Client: The target is a DUF3850 domain-containing protein from an unclassified Collinsella: MTKSTVATLKIRPSIFDLIRKGIKEYEIRDSSLEGVDIICYLDSETGAFLGSFTVDGVERVGRSADQQTIERSGVNVDTFFELFPPASVGGPDALWVAKLQKPVDINDALGIG

The starting binder is a nanobody, numbered sequentially along its chain: QVQLQESGGGLVQAGGSLRLSCAASGQTSNVNSMGWFRQAPGKEREFVALIRLSSGKTYYADSVQGRFTISRDNAETTVYLQMNSLKPEDTAVYYCAAEEDPNGNGYKGTLYWGQGTQVTVSS

Backbone model:
């Protein structure tokens, strides 16, 4: 009955360090994170498991809110727009913001043997 | 250690044009990008345009795409915002911003702000 929806995402280890330290509290993506309960992070270069976090809610935000989303992103403005170009030049119409809550053990995150 | 001086704001009729300038001085060697933000009364500060100084790559908020153009002076750390087809909704204080990325890692770094210049678009 306690089924959790898990997303597996790639991240640079240096950015994951910000998450681990509690400095970066949000995950931001250009594809839906609706219904995701746990995010498992993999090293974007090597595929190595870095860690996993529970999610305390997901919000879909429009691009008029980019200033707030940038502030939550943990990256500089230049990098933010490299990752998420404006919609007028082919980027996404909206972004998905997931609030990261707490680390979770990989065995608990996967819920299987 | 980075000082920003905006100029070029003013009052203009809807449909008109203005050109904003922002000169950066001081220790500008680690400035990776420069750009413009704006804030209307009672609203949050919002992104307008950004230019990466090394490559000249530009980004624009959707609300200004096709009407505003950011550019820079190759010889100096000065950026310009050409604002065409102005609308009353563009009325705001426009702030120049300069962003450092000394390690090249894309982390949120030091962000310097100018004092702002008022742009008022009358209908």

Where do they meet?

Consultant: The site centres on the target's N76, V77, D78, F81 and E82, flanked by a loop around S88 and a helix carrying S14, I15 and L18. The binder's CDR2 covers V77 through E82, CDR3 reaches N76 and that helix, and the framework meets Q67, F81 and S88. All structures and binding effects here are computed by prediction, not measured. Each design is compared with the best so far, the reference.

Client: What does E99->Q do in the binder's CDR3?

Consultant: The modelled interface improves, making this the reference. Like the glutamate, Q99 lies against the target's N76 and hydrogen-bonds to the V77 backbone, though a backbone bond to D78 goes. Removing a negative charge near the acidic D78 may be what helps.

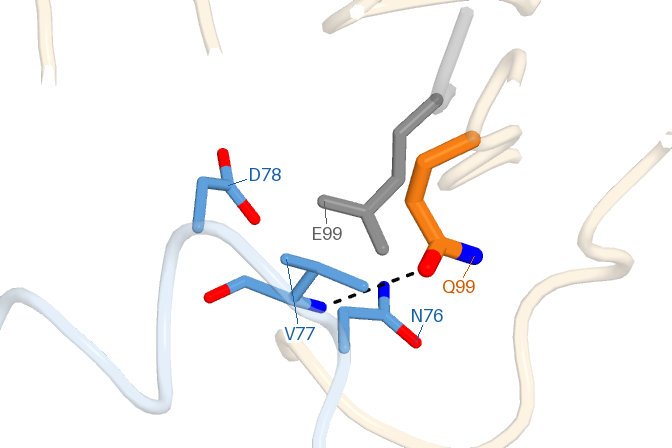
E99->Q beside the target's N76, V77 and D78, with the old side chain gray, the new one orange and target residues blue. Each close-up shows one of several predicted models, with close polar atoms joined by dashes; the discussion ignores those that don't recur across predictions.

Client: And L50->G in CDR2 with Y107->H in CDR3?

Consultant: That design underperforms badly in silico and cannot be placed reliably on the target. L50 covers the target's V77 and D78, and Y107 lies along I15, L18 and V75. Both edits remove nonpolar surface, so either could be responsible.

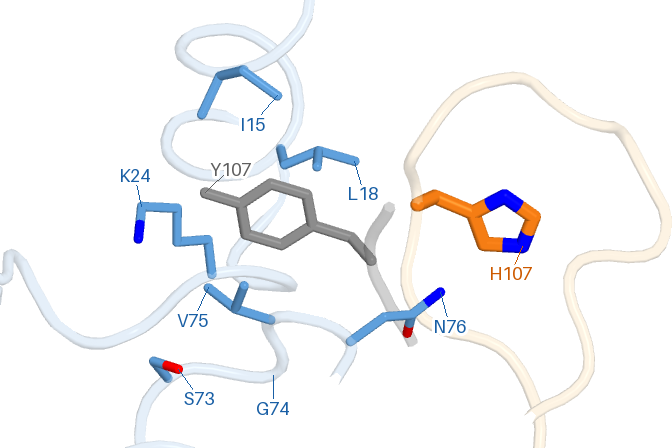
Y107->H overlaid on the reference pose, near the target's I15, L18 and V75.

Client: What about L50->T with E100->L in CDR3?

Consultant: The pair is predicted to weaken binding sharply, again leaving the pose uncertain. E100 only grazes the target's N76, whereas L50 rests on V77 and D78. Threonine's hydroxyl may suit V77 poorly, but the edits are not separated.

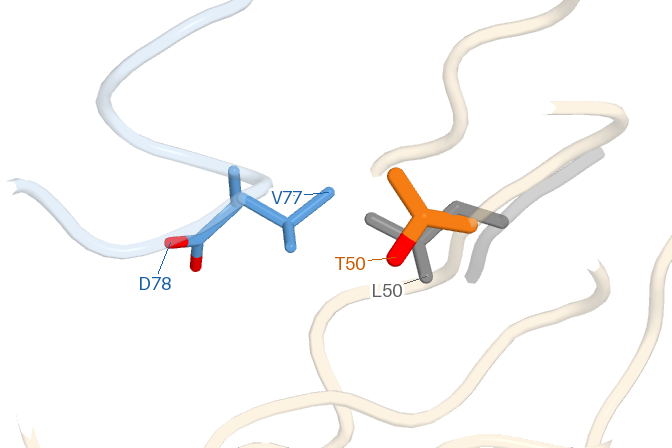
L50->T by the target's V77 and D78.

Client: Suppose L50->V comes with R52->N, also in CDR2?

Consultant: The modelled interface improves greatly, and both edits enter the reference. V50 keeps leucine's contacts with the target's V77 and D78, and the framework's F47 now reaches V77 too. N52 trades arginine's salt bridges with D78 and E82 for a hydrogen bond to D78. Shorter side chains may let this face sit closer, though neither edit earns the credit alone.

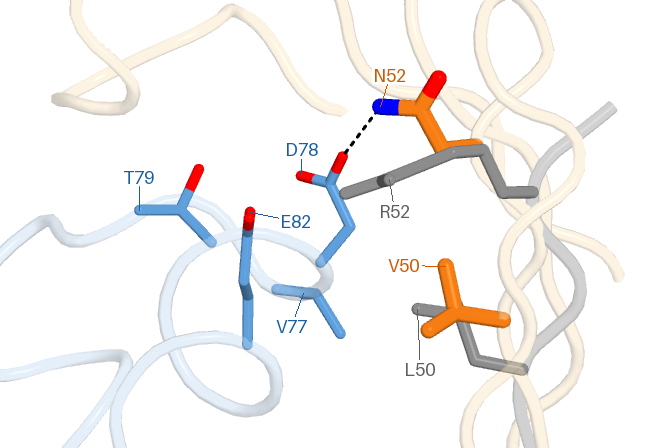
L50->V and R52->N with the target's V77, D78 and E82.

Client: How does E100->L fare with G106->F in CDR3?

Consultant: It is expected to be a much weaker binder. L100 finds no lasting partner. F106 reaches the target's R12 and T79, replacing glycine's backbone hydrogen bond with N76, and the binder's K108 loses its bond to N76 as well. The ring may displace the loop, although L100 could also contribute.

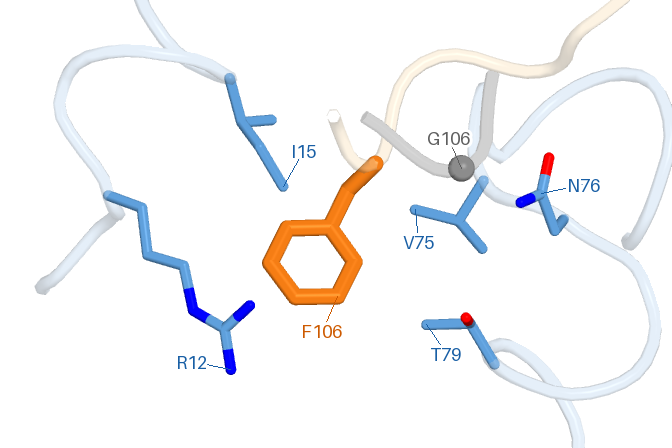
G106->F among the target's R12, N76 and T79.

Client: And N32->Y in CDR1 with V50->L?

Consultant: The modelled interface deteriorates markedly. Y32 gives up asparagine's hydrogen bond to the target's D78 and gains no stable replacement. L50 still touches V77 and D78, but the binder's F47 loses V77. Both the missing bond and the extra bulk are plausible causes.

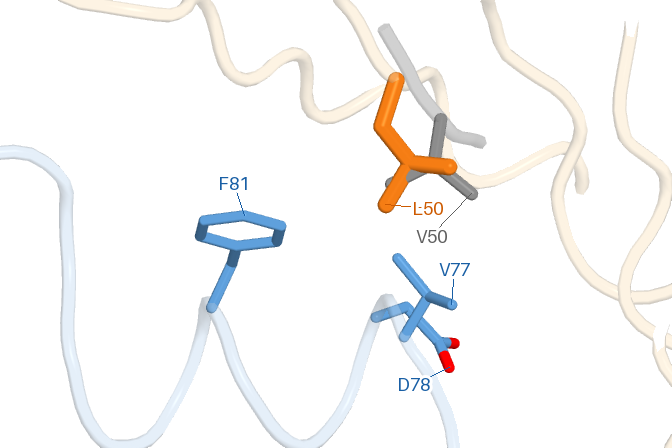
V50->L near the target's V77, D78 and F81.

Client: What happens with Y59->W in CDR2?

Consultant: Predicted binding is essentially unchanged, so the reference stays. Tryptophan keeps tyrosine's contacts with the target's F81 and E82 and extends to P85 and P86. Prolines often stack well against aromatic rings, but the wider contact brings no clear gain here.

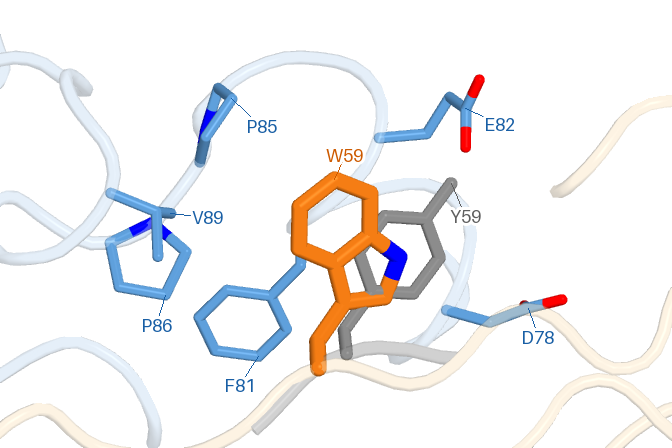
Y59->W with the target's F81, E82, P85 and P86.

Client: And Y107->A?

Consultant: It performs about level with the reference in silico and is not kept. Y107 touches the target's L18, K24 and V75 and hydrogen-bonds to K24, while alanine retains only L18. The ring appears dispensable here, which casts more suspicion on L50->G in the earlier pairing with histidine.

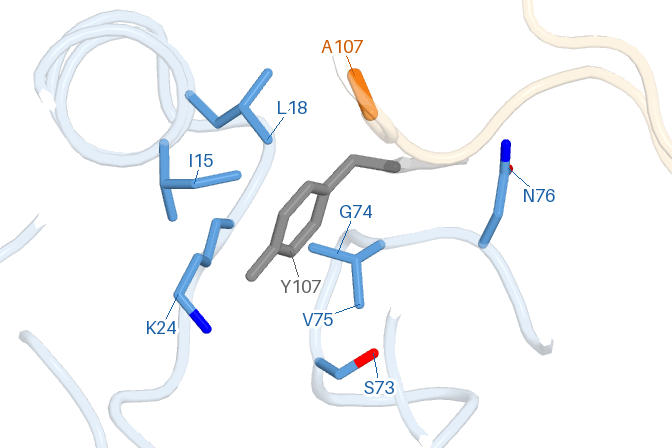
Y107->A near the target's L18, K24 and V75.

Client: What if Y59->W is combined with D101->N in CDR3?

Consultant: This design outperforms the reference in silico and replaces it. W59 again spans the target's F81, E82, P85 and P86. N101 only brushes N76, where aspartate makes a hydrogen bond, but the binder's E100 backbone and P102 now engage that residue. Since W59 alone changes little, D101->N seems to matter, at least alongside it, perhaps by removing another negative charge.

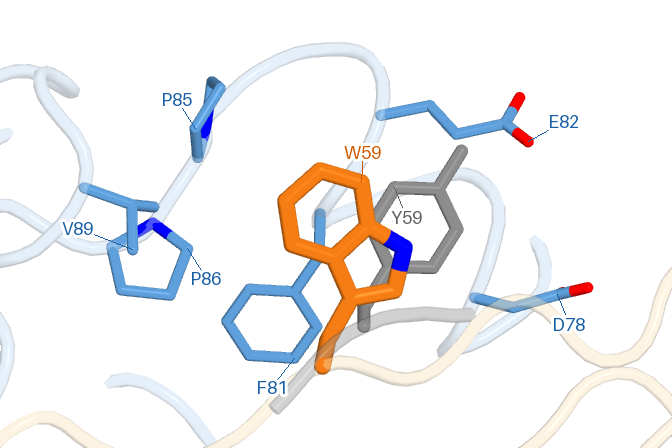
Y59->W, in the design with D101->N, beside the target's F81, E82, P85 and P86.

Client: How about V50->P with N52->Y?

Consultant: A far weaker binder is expected, with no dependable pose. V50 sits against the target's V77 and D78, and N52 hydrogen-bonds to D78. Proline could distort the strand and tyrosine could crowd the site, but both ideas are inference.

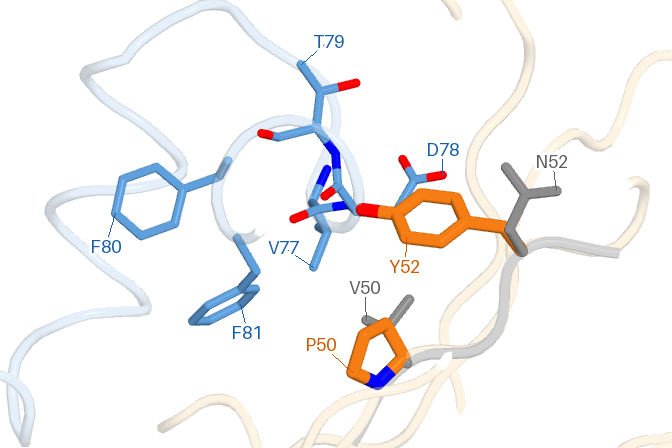
V50->P and N52->Y overlaid on the reference pose, near the target's V77, D78 and F81.

Client: What does N105->Y do in CDR3?

Consultant: It is predicted to weaken binding. The backbone hydrogen bond from position 105 to the target's S14 gives way to tyrosine's contact with L18. The binder's P102 also loses N76, and K108 loses E71 and V75, suggesting that the ring's new contact costs the loop its fit elsewhere.

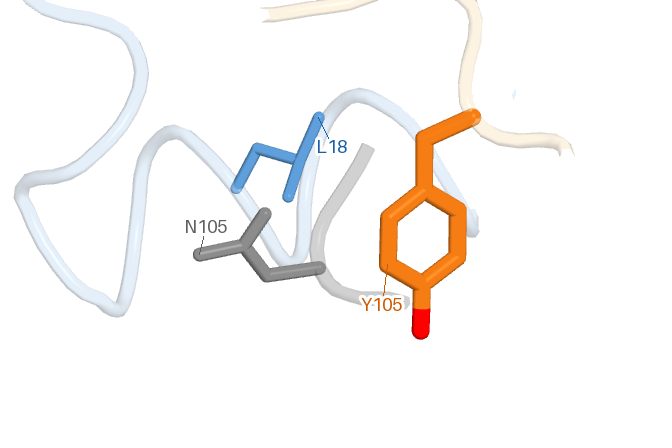
N105->Y by the target's L18, with the old binder overlaid on the new pose.

Client: And N32->Y with V50->E?

Consultant: The design underperforms heavily in silico, and its placement is unresolved. N32 only skims the target's N76 and D78 in this reference. Glutamate at 50 would put a negative charge against nonpolar V77 and acidic D78, a likely mismatch, though Y32 may share the blame.

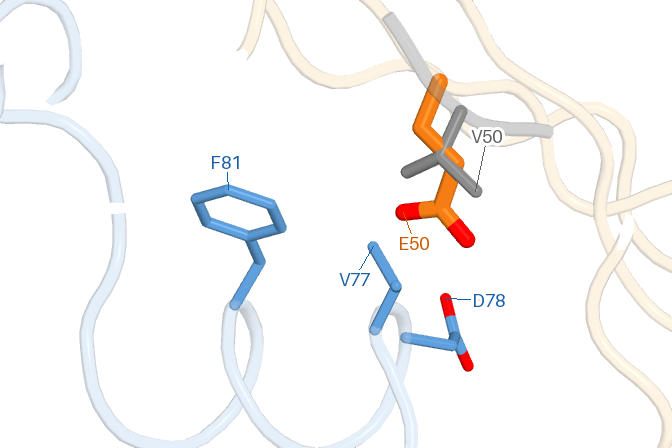
V50->E near the target's V77, D78 and F81.

Client: What about W59->T with E100->N?

Consultant: The modelled interface deteriorates. Threonine keeps the target's F81 and P86 but lets go of E82 and P85, while N100 preserves the backbone bond to N76. Reduced coverage at 59 is a reasonable explanation, although CDR3 contacts also shift and neither edit is isolated.

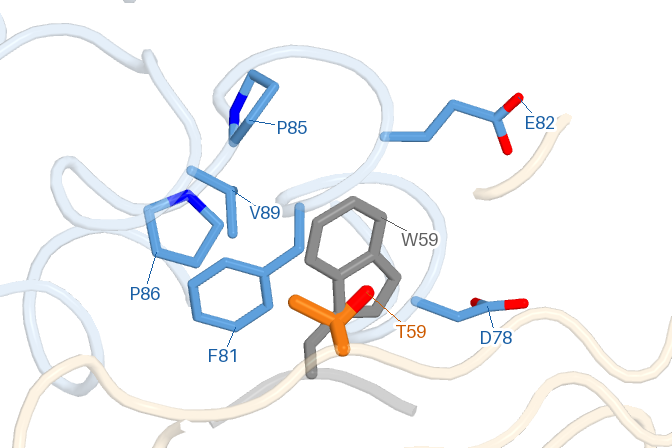
W59->T with the target's F81, E82, P85 and P86.

Client: And S33->V in CDR1 with Y107->F?

Consultant: Together they are predicted to weaken binding considerably. V33 touches the target's D78 as serine does, but the binder's V50 loses that contact. The ring at 107 keeps L18 and moves from I23 and G74 to S14 and I15. Since alanine is tolerated at 107 in an earlier reference, I suspect the nonpolar valine beside D78, without being able to single it out.

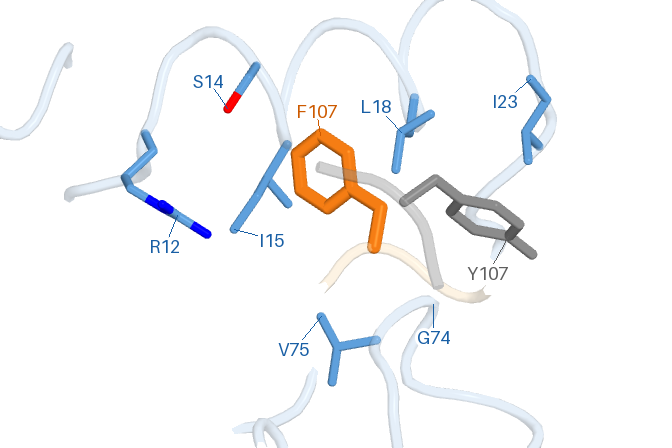
Y107->F among the target's S14, I15, L18, I23 and G74.

Client: How do N105->W and G106->W fare?

Consultant: They underperform by a wide margin in silico. W105 loses the backbone bond to the target's S14 and hardly reaches I23. W106 leans on G74, which glycine only grazes, while the binder's Y107 loses L18 and I23. Adjacent large rings probably disturb this turn.

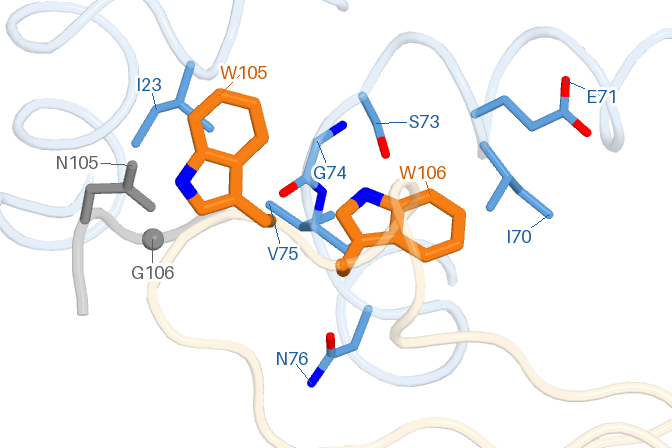
N105->W and G106->W near the target's I23 and G74, with the old binder overlaid on the new pose.

Client: What about Q99->E?

Consultant: The modelled interface deteriorates steeply. Glutamate keeps the bond to the target's V77 backbone but loses glutamine's hydrogen bond to N76. The binder's F37 and F47 also lose V77, and V50 loses D78. This agrees with the opposite edit earlier and suggests that a neutral amide suits the spot better than an acid.

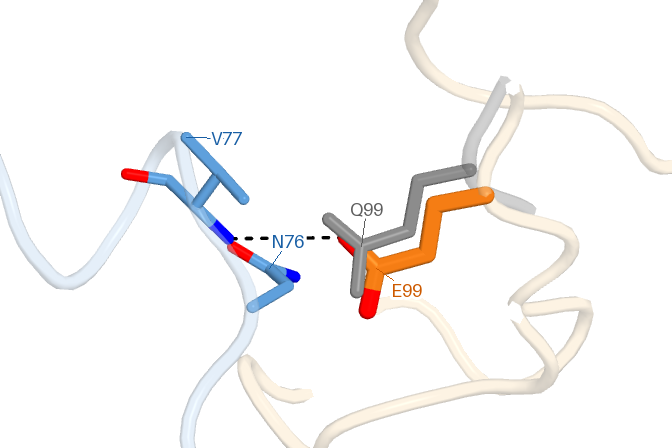
Q99->E beside the target's N76 and V77.

Client: And V50->G with E100->D?

Consultant: Expect a much weaker binder. Glycine cannot maintain valine's contacts with the target's V77 and D78, and the binder's W59 slips off P85 and P86. D100 retains the backbone bond to N76, so the gap at 50 is the likelier cause, though it is not isolated.

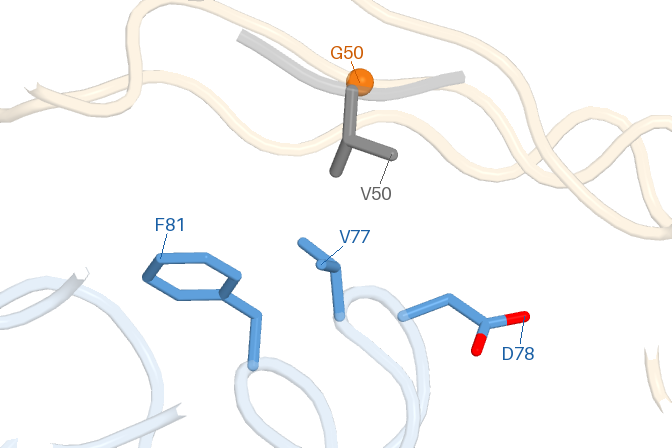
V50->G near the target's V77, D78 and F81.

Client: Which design comes out best overall?

Consultant: The one carrying L50->V, R52->N, Y59->W, E99->Q and D101->N. It has a confidently modelled interface and is expected to be a far stronger binder than the start.

Its sequence is: QVQLQESGGGLVQAGGSLRLSCAASGQTSNVNSMGWFRQAPGKEREFVAVINLSSGKTWYADSVQGRFTISRDNAETTVYLQMNSLKPEDTAVYYCAAQENPNGNGYKGTLYWGQGTQVTVSS

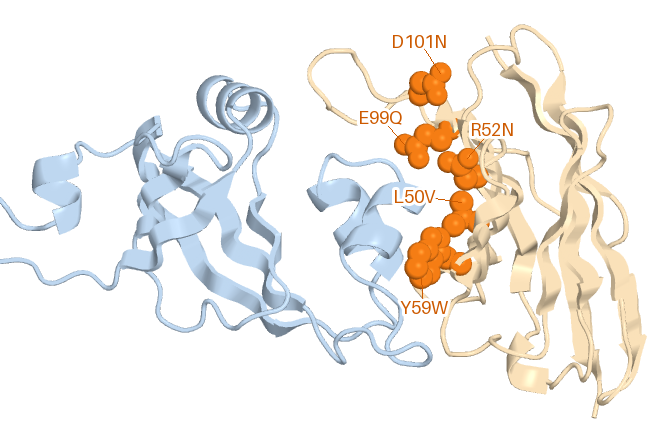
The final complex, with the target pale blue, the binder pale orange and side chains that differ from the start as orange spheres.

Client: So what does this target want from a binder?

Consultant: The predictions favor a close fit around the target's N76, V77 and D78. That means a compact nonpolar valine at binder position 50, supported by F37 and F47, with asparagine at 52 bonding to D78. They favor neutral glutamine at 99, the best-isolated preference, and asparagine at 101 alongside tryptophan at 59. An aromatic at 59 covers the target's F81, while the framework's D62 hydrogen-bonds to A87 and S88. The ring at 107 looks optional.

They disfavor an acid at 99 and bulky rings around 105 and 106, where CDR3 appears to rely on backbone hydrogen bonds. Glycine, proline, threonine or glutamate at 50, tyrosine at 32 or 52, valine at 33 and leucine at 100 also look best avoided, though that evidence comes only from paired edits.